Student: A phenylalanine faces outward from a helix of our target, a HIT domain-containing protein from Planctomycetota. How does a 67-residue minibinder sit around it?

The target sequence is: MQYIDQIREDECFLCDAIGAESSQDAQNLVLWRTPYCFAICNRFPYTNGHLLIAPIEHKAELSDLTREELLGLFDAVCKMQLLLKSVMNPDGFNIGLNFGRAAGAGLLEHLHIHIVPRWEGDTNFMPVIGDAKVIPESLSALYRRLRQALEKDTGRG

The starting binder is: NDDDLEVEVKEEFFKYYNILLITITIRFKSLDDPDIIHQVELKFTHYLDEKGEVIDTVLNAYPEYLN

Predicted structure:
Amino acid sequence: MQYIDQIREDECFLCDAIGAESSQDAQNLVLWRTPYCFAICNRFPYTNGHLLIAPIEHKAELSDLTREELLGLFDAVCKMQLLLKSVMNPDGFNIGLNFGRAAGAGLLEHLHIHIVPRWEGDTNFMPVIGDAKVIPESLSALYRRLRQALEKDTGRG
Amino acid sequence: NDDDLEVEVKEEFFKYYNILLITITIRFKSLDDPDIIHQVELKFTHYLDEKGEVIDTVLNAYPEYLN
């Protein structure tokens, strides 16, 4: 009996997305890559345009990052905030992350920073969804808009 | 060992709430244009248990262009 099933206890969708060939980036929603980090559209956005910014390496703590990774990470945050501002005109942003370890016992998290665009009146509870079946801009459409803006350079709409 | 990064650190401990607030302000050159300086204020709110161990941390980031 030498049949071995591959079992991975630390599956990470961020590692899977960034580790794939760049030709898969649109399918994986990888918006932007650098040598140290990347930006990816969140599949479960709090608001339209919710991005995750993460180091390429699977590291759980900011203190685990090299200096180059830290610089690259926050440079990407600044750049992606400006991109979202130019494309979507939000009223503001919630930018940050939680290190809530009680929920992740025994599982290593892949560090990522949330960039959440905010609009006045985008209240977080009791959203009455009309029956228009209007999905807020599909992730594919959002991805293309952001890519097109990146290709125009420097985040000006 | 890169001279293009400046870091300032401020620590505040709120004993009554068992909160350690660490504010780190970083300044660095934009990777796209070295004549542009980004500044980001990072506020780490560490929630502690009775033993002084960190049980949750929240980071908020405030880039220079927050509007």
């Amino acid at each position: 009996m030498q049949y071995i099933d591959q079992i991975r206890e630390d599956e990470c969708f961020l590692c899977d997305a960034i580790g794939a060939e760049s030709s898969q980036d649109a399918q994986n929603l990888v918006l932007w890559r650098t040598p140290y980090c990347f930006a990816i559209c969140n599949r479960f956005p709090y608001t339209n345009g919710h991005l995750l910014i993460a180091p390429i390496e699977h590291k759980a703590e900011l203190s685990d990052l090299t200096r180059e990774e830290l610089l690259g990470l926050f440079d990407a945050v600044c750049k992606m905030q400006l991109l979202l501002k130019s494309v979507m005109n939000p009223d503001g942003f919630n930018i940050g992350l939680n290190f809530g370890r009680a929920a992740g016992a025994g599982l290593l998290e892949h560090l990522h920073i949330h960039i959440v665009p905010r609009w006045e009146g985008d209240t977080n509870f009791m959203p009455v969804i009309g029956d228009a079946k209007v999905i807020p801009e599909s992730l594919s459409a959002l991805y293309r808009r952001l890519r097109q803006a990146l290709e125009k350079d420097t985040g000006r709409g | 060992n890169d001279d293009d990064l400046e870091v300032e650190v401020k620590e505040e401990f709120f004993k009554y709430y068992n909160i350690l607030l660490i504010t780190i302000t970083i300044r660095f050159k934009s990777l796209d244009d070295p004549d542009i300086i980004h500044q980001v204020e990072l506020k780490f709110t560490h929630y502690l248990d009775e033993k002084g161990e960190v049980i949750d941390t929240v980071l908020n980031a405030y880039p220079e262009y927050l509007n």

Tutor: That residue is the target's F74, and the binder's sheet meets it with I26 and F28 from strand 2 and L42 from strand 3. On strand 4, the binder's T57, L59 and A61 form backbone hydrogen bonds with the target's F99, L97 and I95. Each effect we discuss reflects how a model rates a predicted interface, so structures and outcomes are computed, not measured.

Student: What happens with F to I at position 28?

Tutor: This mutation is expected to reduce affinity, so the parent sequence, meaning the best design so far, stays unchanged. F28 lies against the target's L71, F74 and D75. The variant cannot be placed reliably, but a smaller, branched side chain may cover that helix less well.

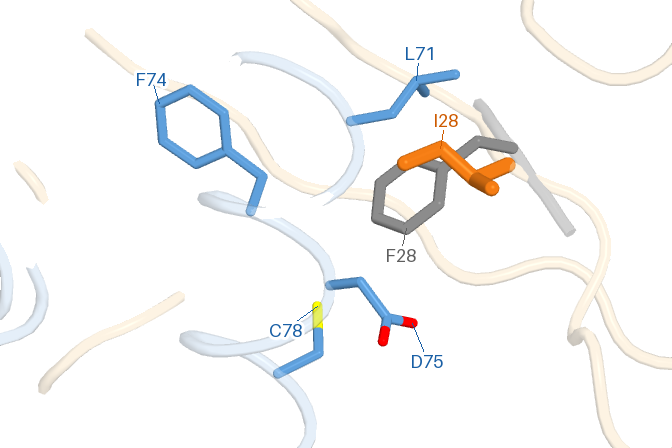
F to I at position 28 is overlaid on the parent's pose, with the old side chain gray, the new one orange and target residues L71, F74, D75 and C78 blue. These views use one predicted model apiece and draw its polar contacts as dashes; the text follows the consensus of the predictions, so the two can differ.

Student: And A to I at position 61?

Tutor: That is expected to enhance affinity, and I61 enters the parent sequence. It keeps alanine's backbone bond and packing with the target's I95 while reaching G96 and I113, probably filling spare hydrophobic space. Elsewhere, binder V40 meets target F74 and binder S30 hydrogen-bonds to target D75, although binder D32 comes near that like charge.

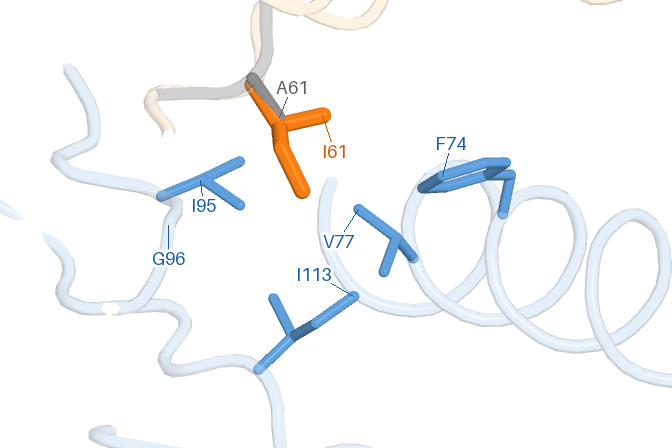
A to I at position 61 is shown with target residues F74, V77, I95, G96 and I113.

Student: How does F to Y at position 28 fare?

Tutor: Lower affinity is expected, so F28 stays. Tyrosine keeps the ring's contacts and adds hydrogen bonds to the side chain and backbone of target D75, but the salt bridge from binder D32 to target K79 disappears. The new bonds may not repay the cost of taking a hydroxyl out of water.

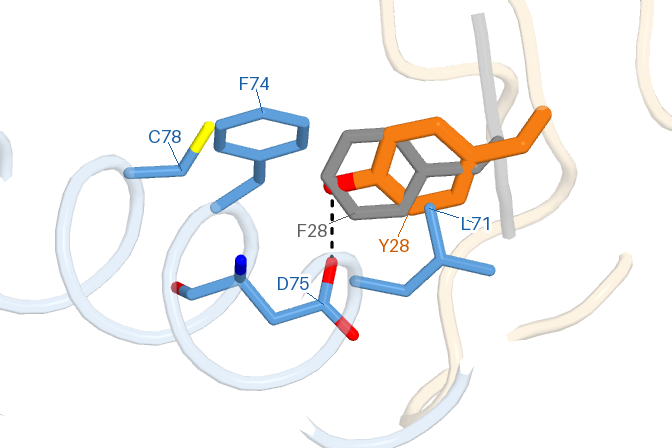
F to Y at position 28 appears beside target residues L71, F74, D75 and C78.

Student: What about I to N at position 61?

Tutor: It is expected to reduce affinity greatly, and I61 is kept. No dependable pose emerges. Asparagine is close to isoleucine in size, so its polar amide is the likely problem beside the target's nonpolar I95 and I113.

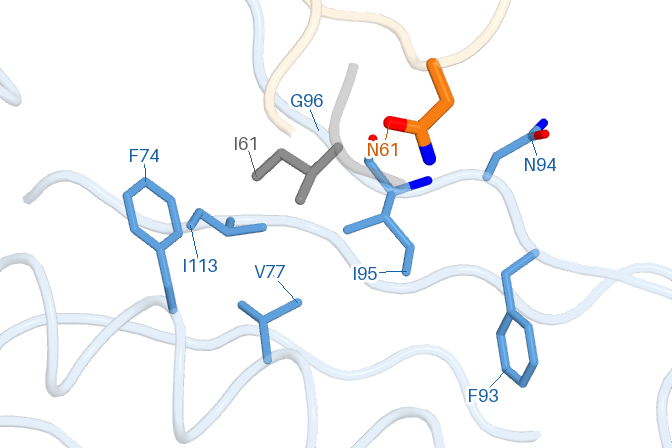
I to N at position 61 is overlaid on the parent's pose near target residues F74, I95, G96 and I113.

Student: The next step is L to Q at position 59.

Tutor: A large drop in affinity is expected, so L59 remains. Leucine pairs with the backbone of target L97 and rests against L97 and F99, whereas glutamine retains only the L97 packing. Binder S30 and H38 also lose their hydrogen bonds to target D75, and binder F44 leaves target L62. A polar residue here seems to unsettle the wider interface.

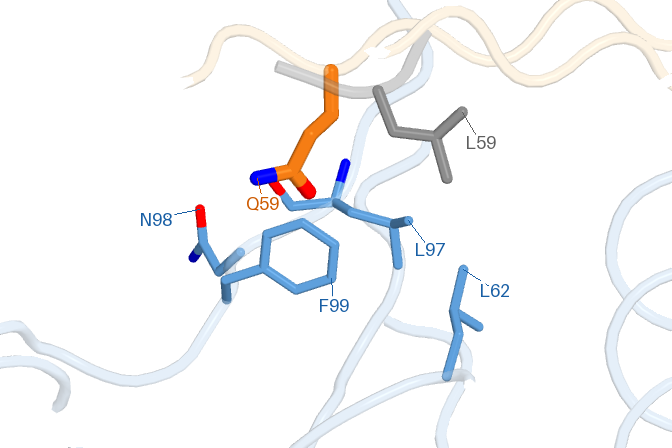
L to Q at position 59 is shown with target residues L62, L97, N98 and F99.

Student: What does L to R at position 5 do?

Tutor: It is expected to reduce affinity and is not carried forward. L5, in a binder loop, only grazes the target's R67 and L71. Arginine brings a positive charge close to R67, which suggests repulsion.

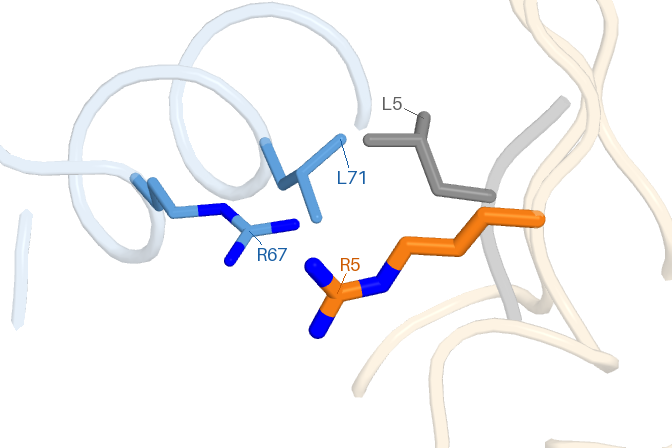
L to R at position 5 appears beside target residues R67 and L71.

Student: And F to H at position 28?

Tutor: Affinity is expected to fall sharply, leaving F28 in place. The variant has no trustworthy pose to inspect. Histidine is a ring too, but a smaller and more polar one, presumably a poor partner for the target's L71 and F74.

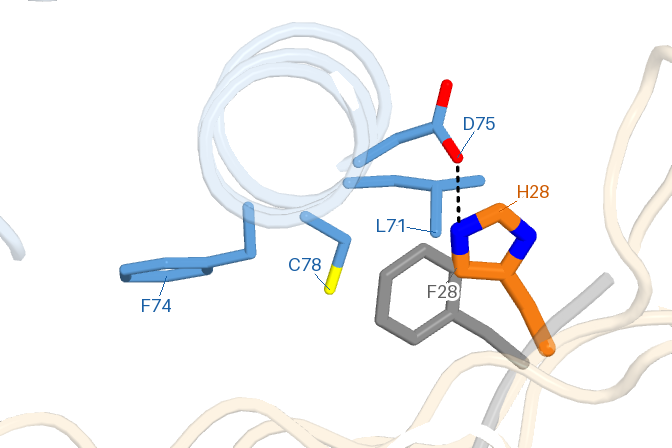
F to H at position 28 is shown with target residues L71, F74, D75 and C78.

Student: What follows from L to W at position 42?

Tutor: Much lower affinity is expected, so the parent keeps L42. Leucine sits against target F74, while the tryptophan variant's placement is uncertain. Its bulky double ring may not fit between the binder's sheet and the target.

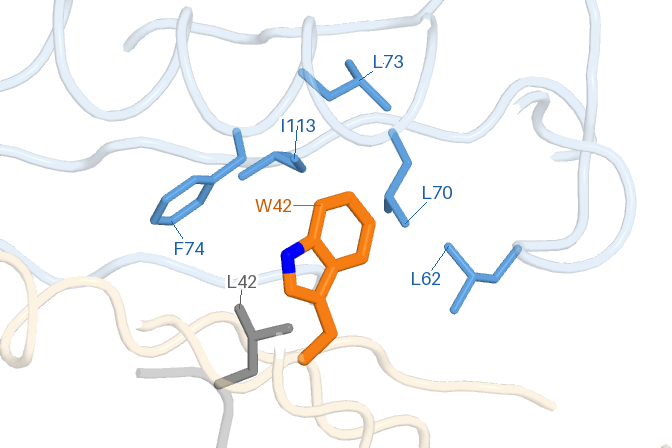
L to W at position 42 appears among target residues L62, L70, L73, F74 and I113.

Student: How about H to F at position 38?

Tutor: This step is expected to enhance affinity greatly, and F38 joins I61 in the parent sequence. On strand 3, histidine hydrogen-bonds to target D75 and touches D75 and C78. Phenylalanine gives up the bond but extends the packing to target K79 and L82, while binder Y65 loses its contact with L82. Broader nonpolar coverage of the helix appears to outweigh the hydrogen bond.

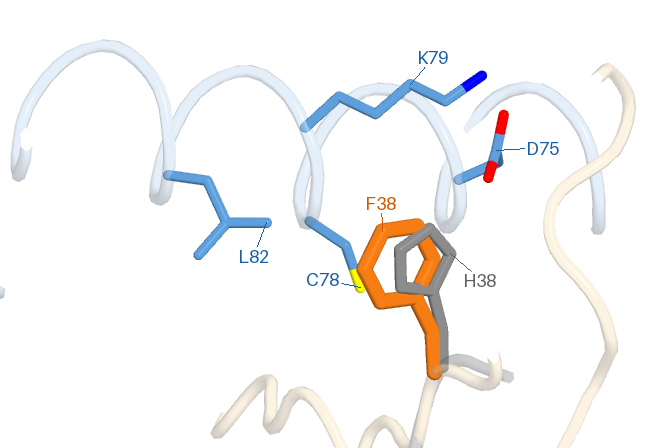
H to F at position 38 is shown with target residues D75, C78, K79 and L82.

Student: And Y to R at position 65?

Tutor: Higher affinity is expected, so R65 is carried forward. In this background, neither residue at this strand 4 position holds a consistent contact with the target, so the contacts do not explain the gain.

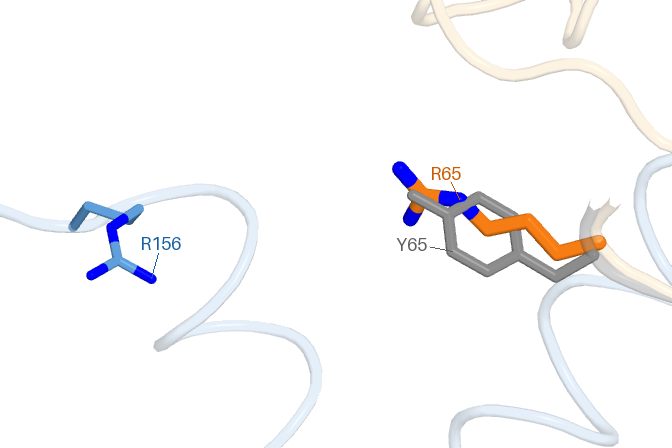
Y to R at position 65 appears with target residue R156.

Student: What happens with L to F at position 42?

Tutor: The mutation is expected to reduce affinity substantially, and L42 stays. Phenylalanine still meets target F74, but binder I26 and V40 lose that residue, and binder F44 loses target L62. A new backbone hydrogen bond from binder L31 to target D75, and packing of binder R65 against target L82, do not compensate. As with tryptophan, extra bulk may push the neighbors away.

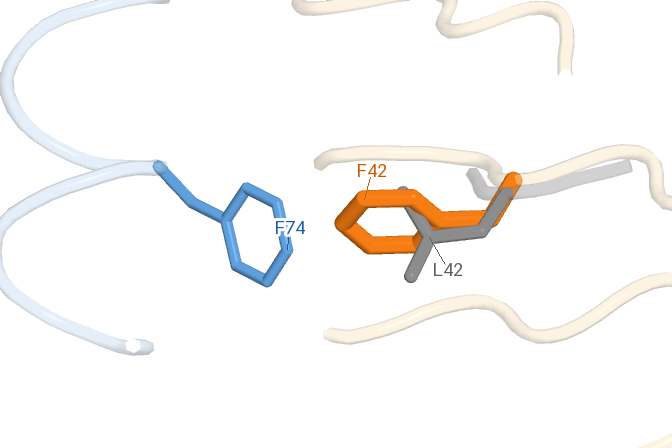
L to F at position 42 is shown beside target residue F74.

Student: Next is N to V at position 60.

Tutor: Expected affinity is about the same, so N60 is retained. Both residues only brush the target's I95 and G96, and a new salt bridge from binder D33 to target K79 brings no evident benefit. Side chains alternate sides along a strand, so this one probably points away from the surface that binder L59 and I61 use.

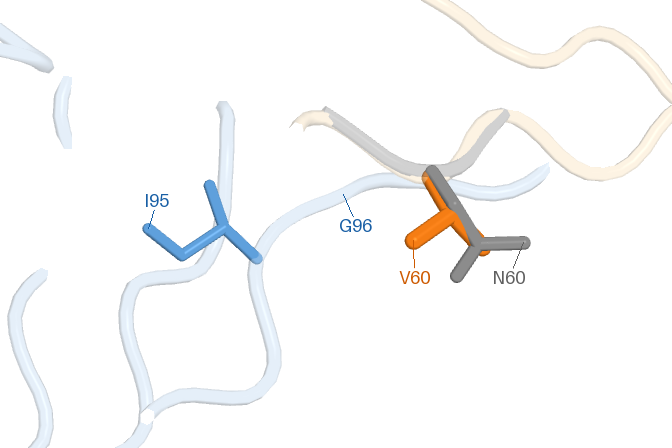
N to V at position 60 appears with target residues I95 and G96.

Student: What about V to P at position 54?

Tutor: Little change in affinity is expected, and V54 stays. Neither residue in this binder loop has a lasting target contact. Binder D56 gains a hydrogen bond to the backbone of target A102 while binder L59 loses packing with target L97, changes that may offset each other.

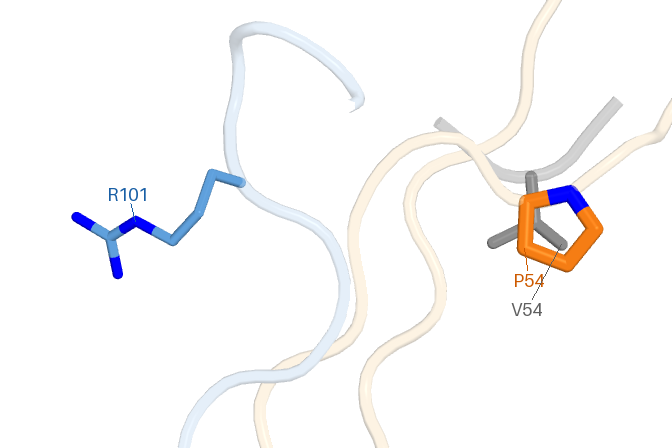
V to P at position 54 is shown with target residue R101.

Student: How does F to Y at position 28 fare with F38 and R65 present?

Tutor: It is again expected to reduce affinity, so F28 remains. Tyrosine touches and hydrogen-bonds to target D75, but now loses phenylalanine's contacts with L71 and F74. Binder I26 also leaves target F74, though binder I61 reaches it, and binder S30 loses its bond to target D75. In both backgrounds, the hydroxyl seems to cost more than it returns.

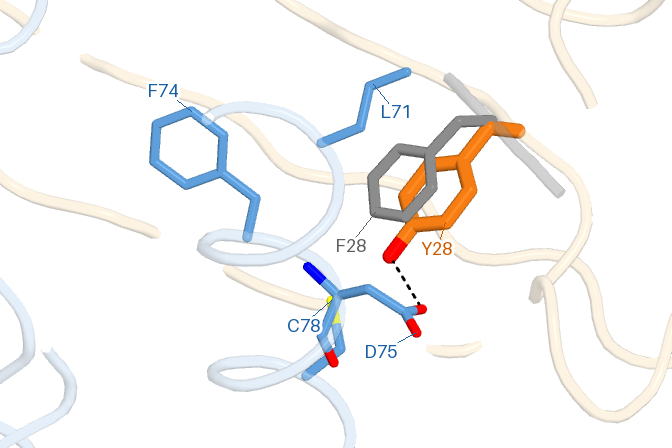
F to Y at position 28 is shown among target residues L71, F74, D75 and C78.

Student: And V to I at position 54?

Tutor: Affinity is expected to stay essentially level, and the parent is unchanged. Like valine, isoleucine makes no persistent contact with the target, so its extra carbon probably has nothing to rest against.

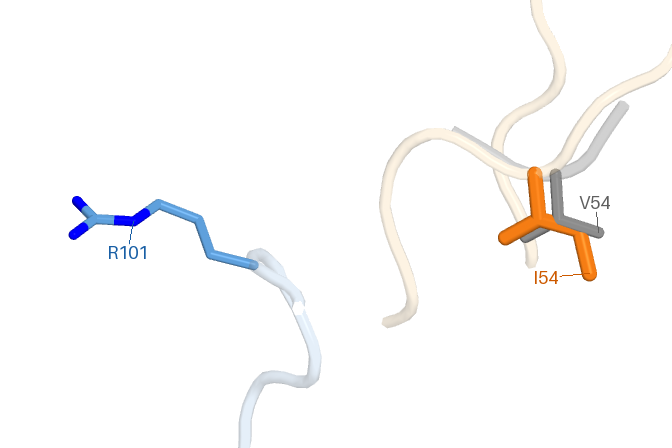
V to I at position 54 appears with target residue R101.

Student: What does D to N at position 32 do?

Tutor: It is expected to leave affinity much as it is, so D32 stays. This binder loop loses its salt bridge to target K79, while the backbone of neighboring L31 gains hydrogen bonds to target D75 and K79. Either those compensate or the bridge contributes little.

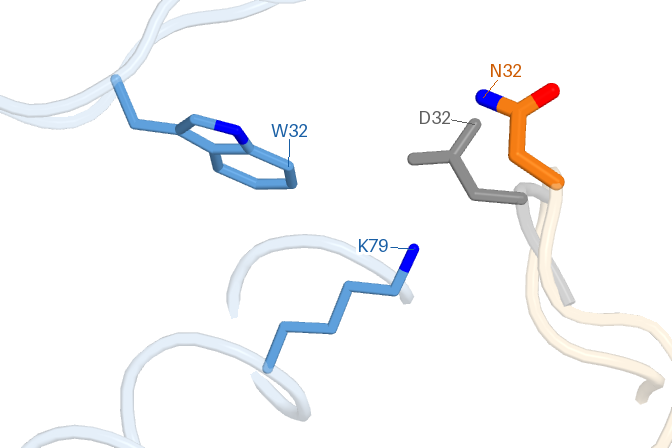
D to N at binder position 32 is shown with the target's W32 and K79.

Student: How about F to K at position 28?

Tutor: A steep loss of affinity is expected, and F28 is kept. The model finds no convincing arrangement for this variant. Lysine could in principle pair with target D75, but a flexible, charged chain is probably a poor substitute for a ring against target L71 and F74.

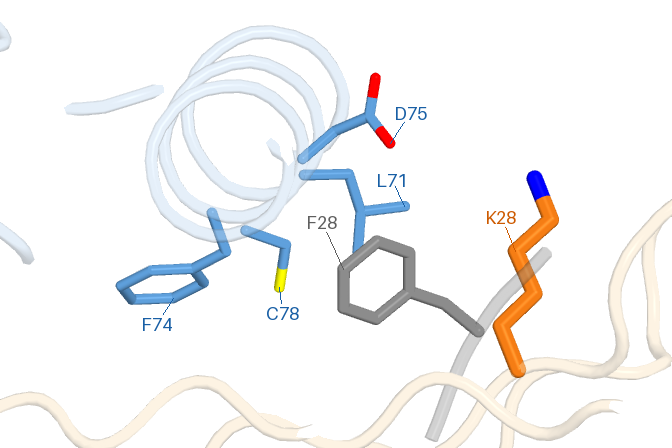
F to K at position 28 is overlaid on the parent's pose beside target residues L71, F74, D75 and C78.

Student: And N to H at position 60?

Tutor: No appreciable shift in affinity is expected, so N60 stays. Histidine, like asparagine and valine, only skims the target's I95 and G96, which fits a side chain with little role at the interface.

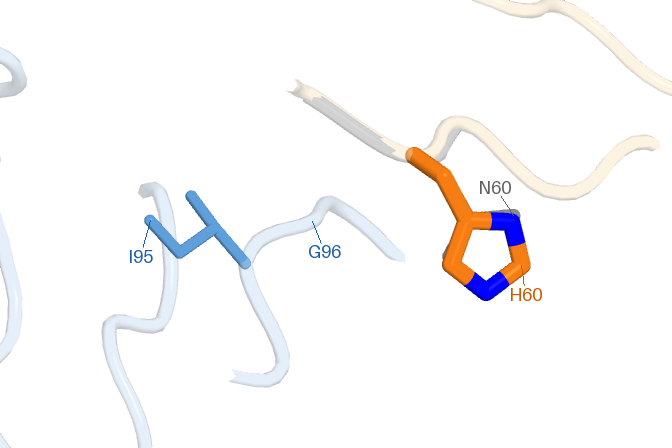
N to H at position 60 appears with target residues I95 and G96.

Student: Which design ranks highest overall?

Tutor: The one combining A to I at position 61, H to F at position 38 and Y to R at position 65. Its interface is predicted with confidence, and its expected affinity is far above that of the start.

Its sequence is: NDDDLEVEVKEEFFKYYNILLITITIRFKSLDDPDIIFQVELKFTHYLDEKGEVIDTVLNIYPERLN

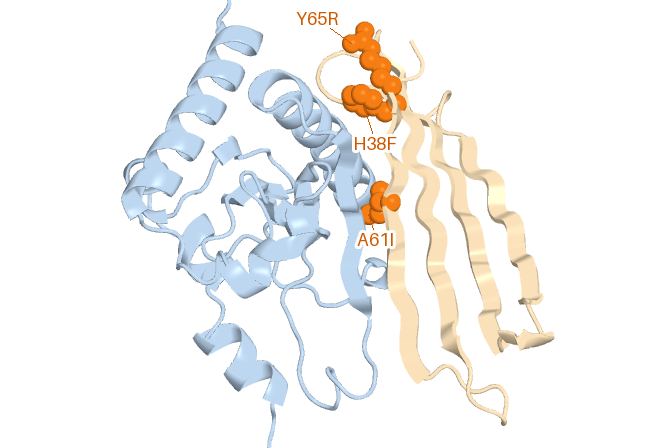
The final complex shows the target in pale blue and the binder in pale orange, with side chains that differ from the start as orange spheres.

Student: So what does this target want from a binder?

Tutor: The predictions favor a sheet that pairs with the target's strand and lays a nonpolar face over its helix. Binder T57, L59 and I61 supply the backbone pairing, with hydrophobic side chains preferred at 59 and 61. Binder I26, F28, V40 and L42 surround target F74, and binder F38 covers the helix from D75 to L82. Among the residues tried, phenylalanine does best at 28 and 38, leucine at 42 and isoleucine at 61.

In the binder, the predictions argue against polar, charged or smaller replacements at 28, aromatic bulk at 42, amides at 59 and 61, and a positive charge at 5, near target R67. Binder positions 32, 54 and 60 tolerate the mutations tried, and R65 is favored for reasons the contacts leave open. Overall, well-fitted nonpolar packing is predicted to help affinity more than extra side-chain hydrogen bonds.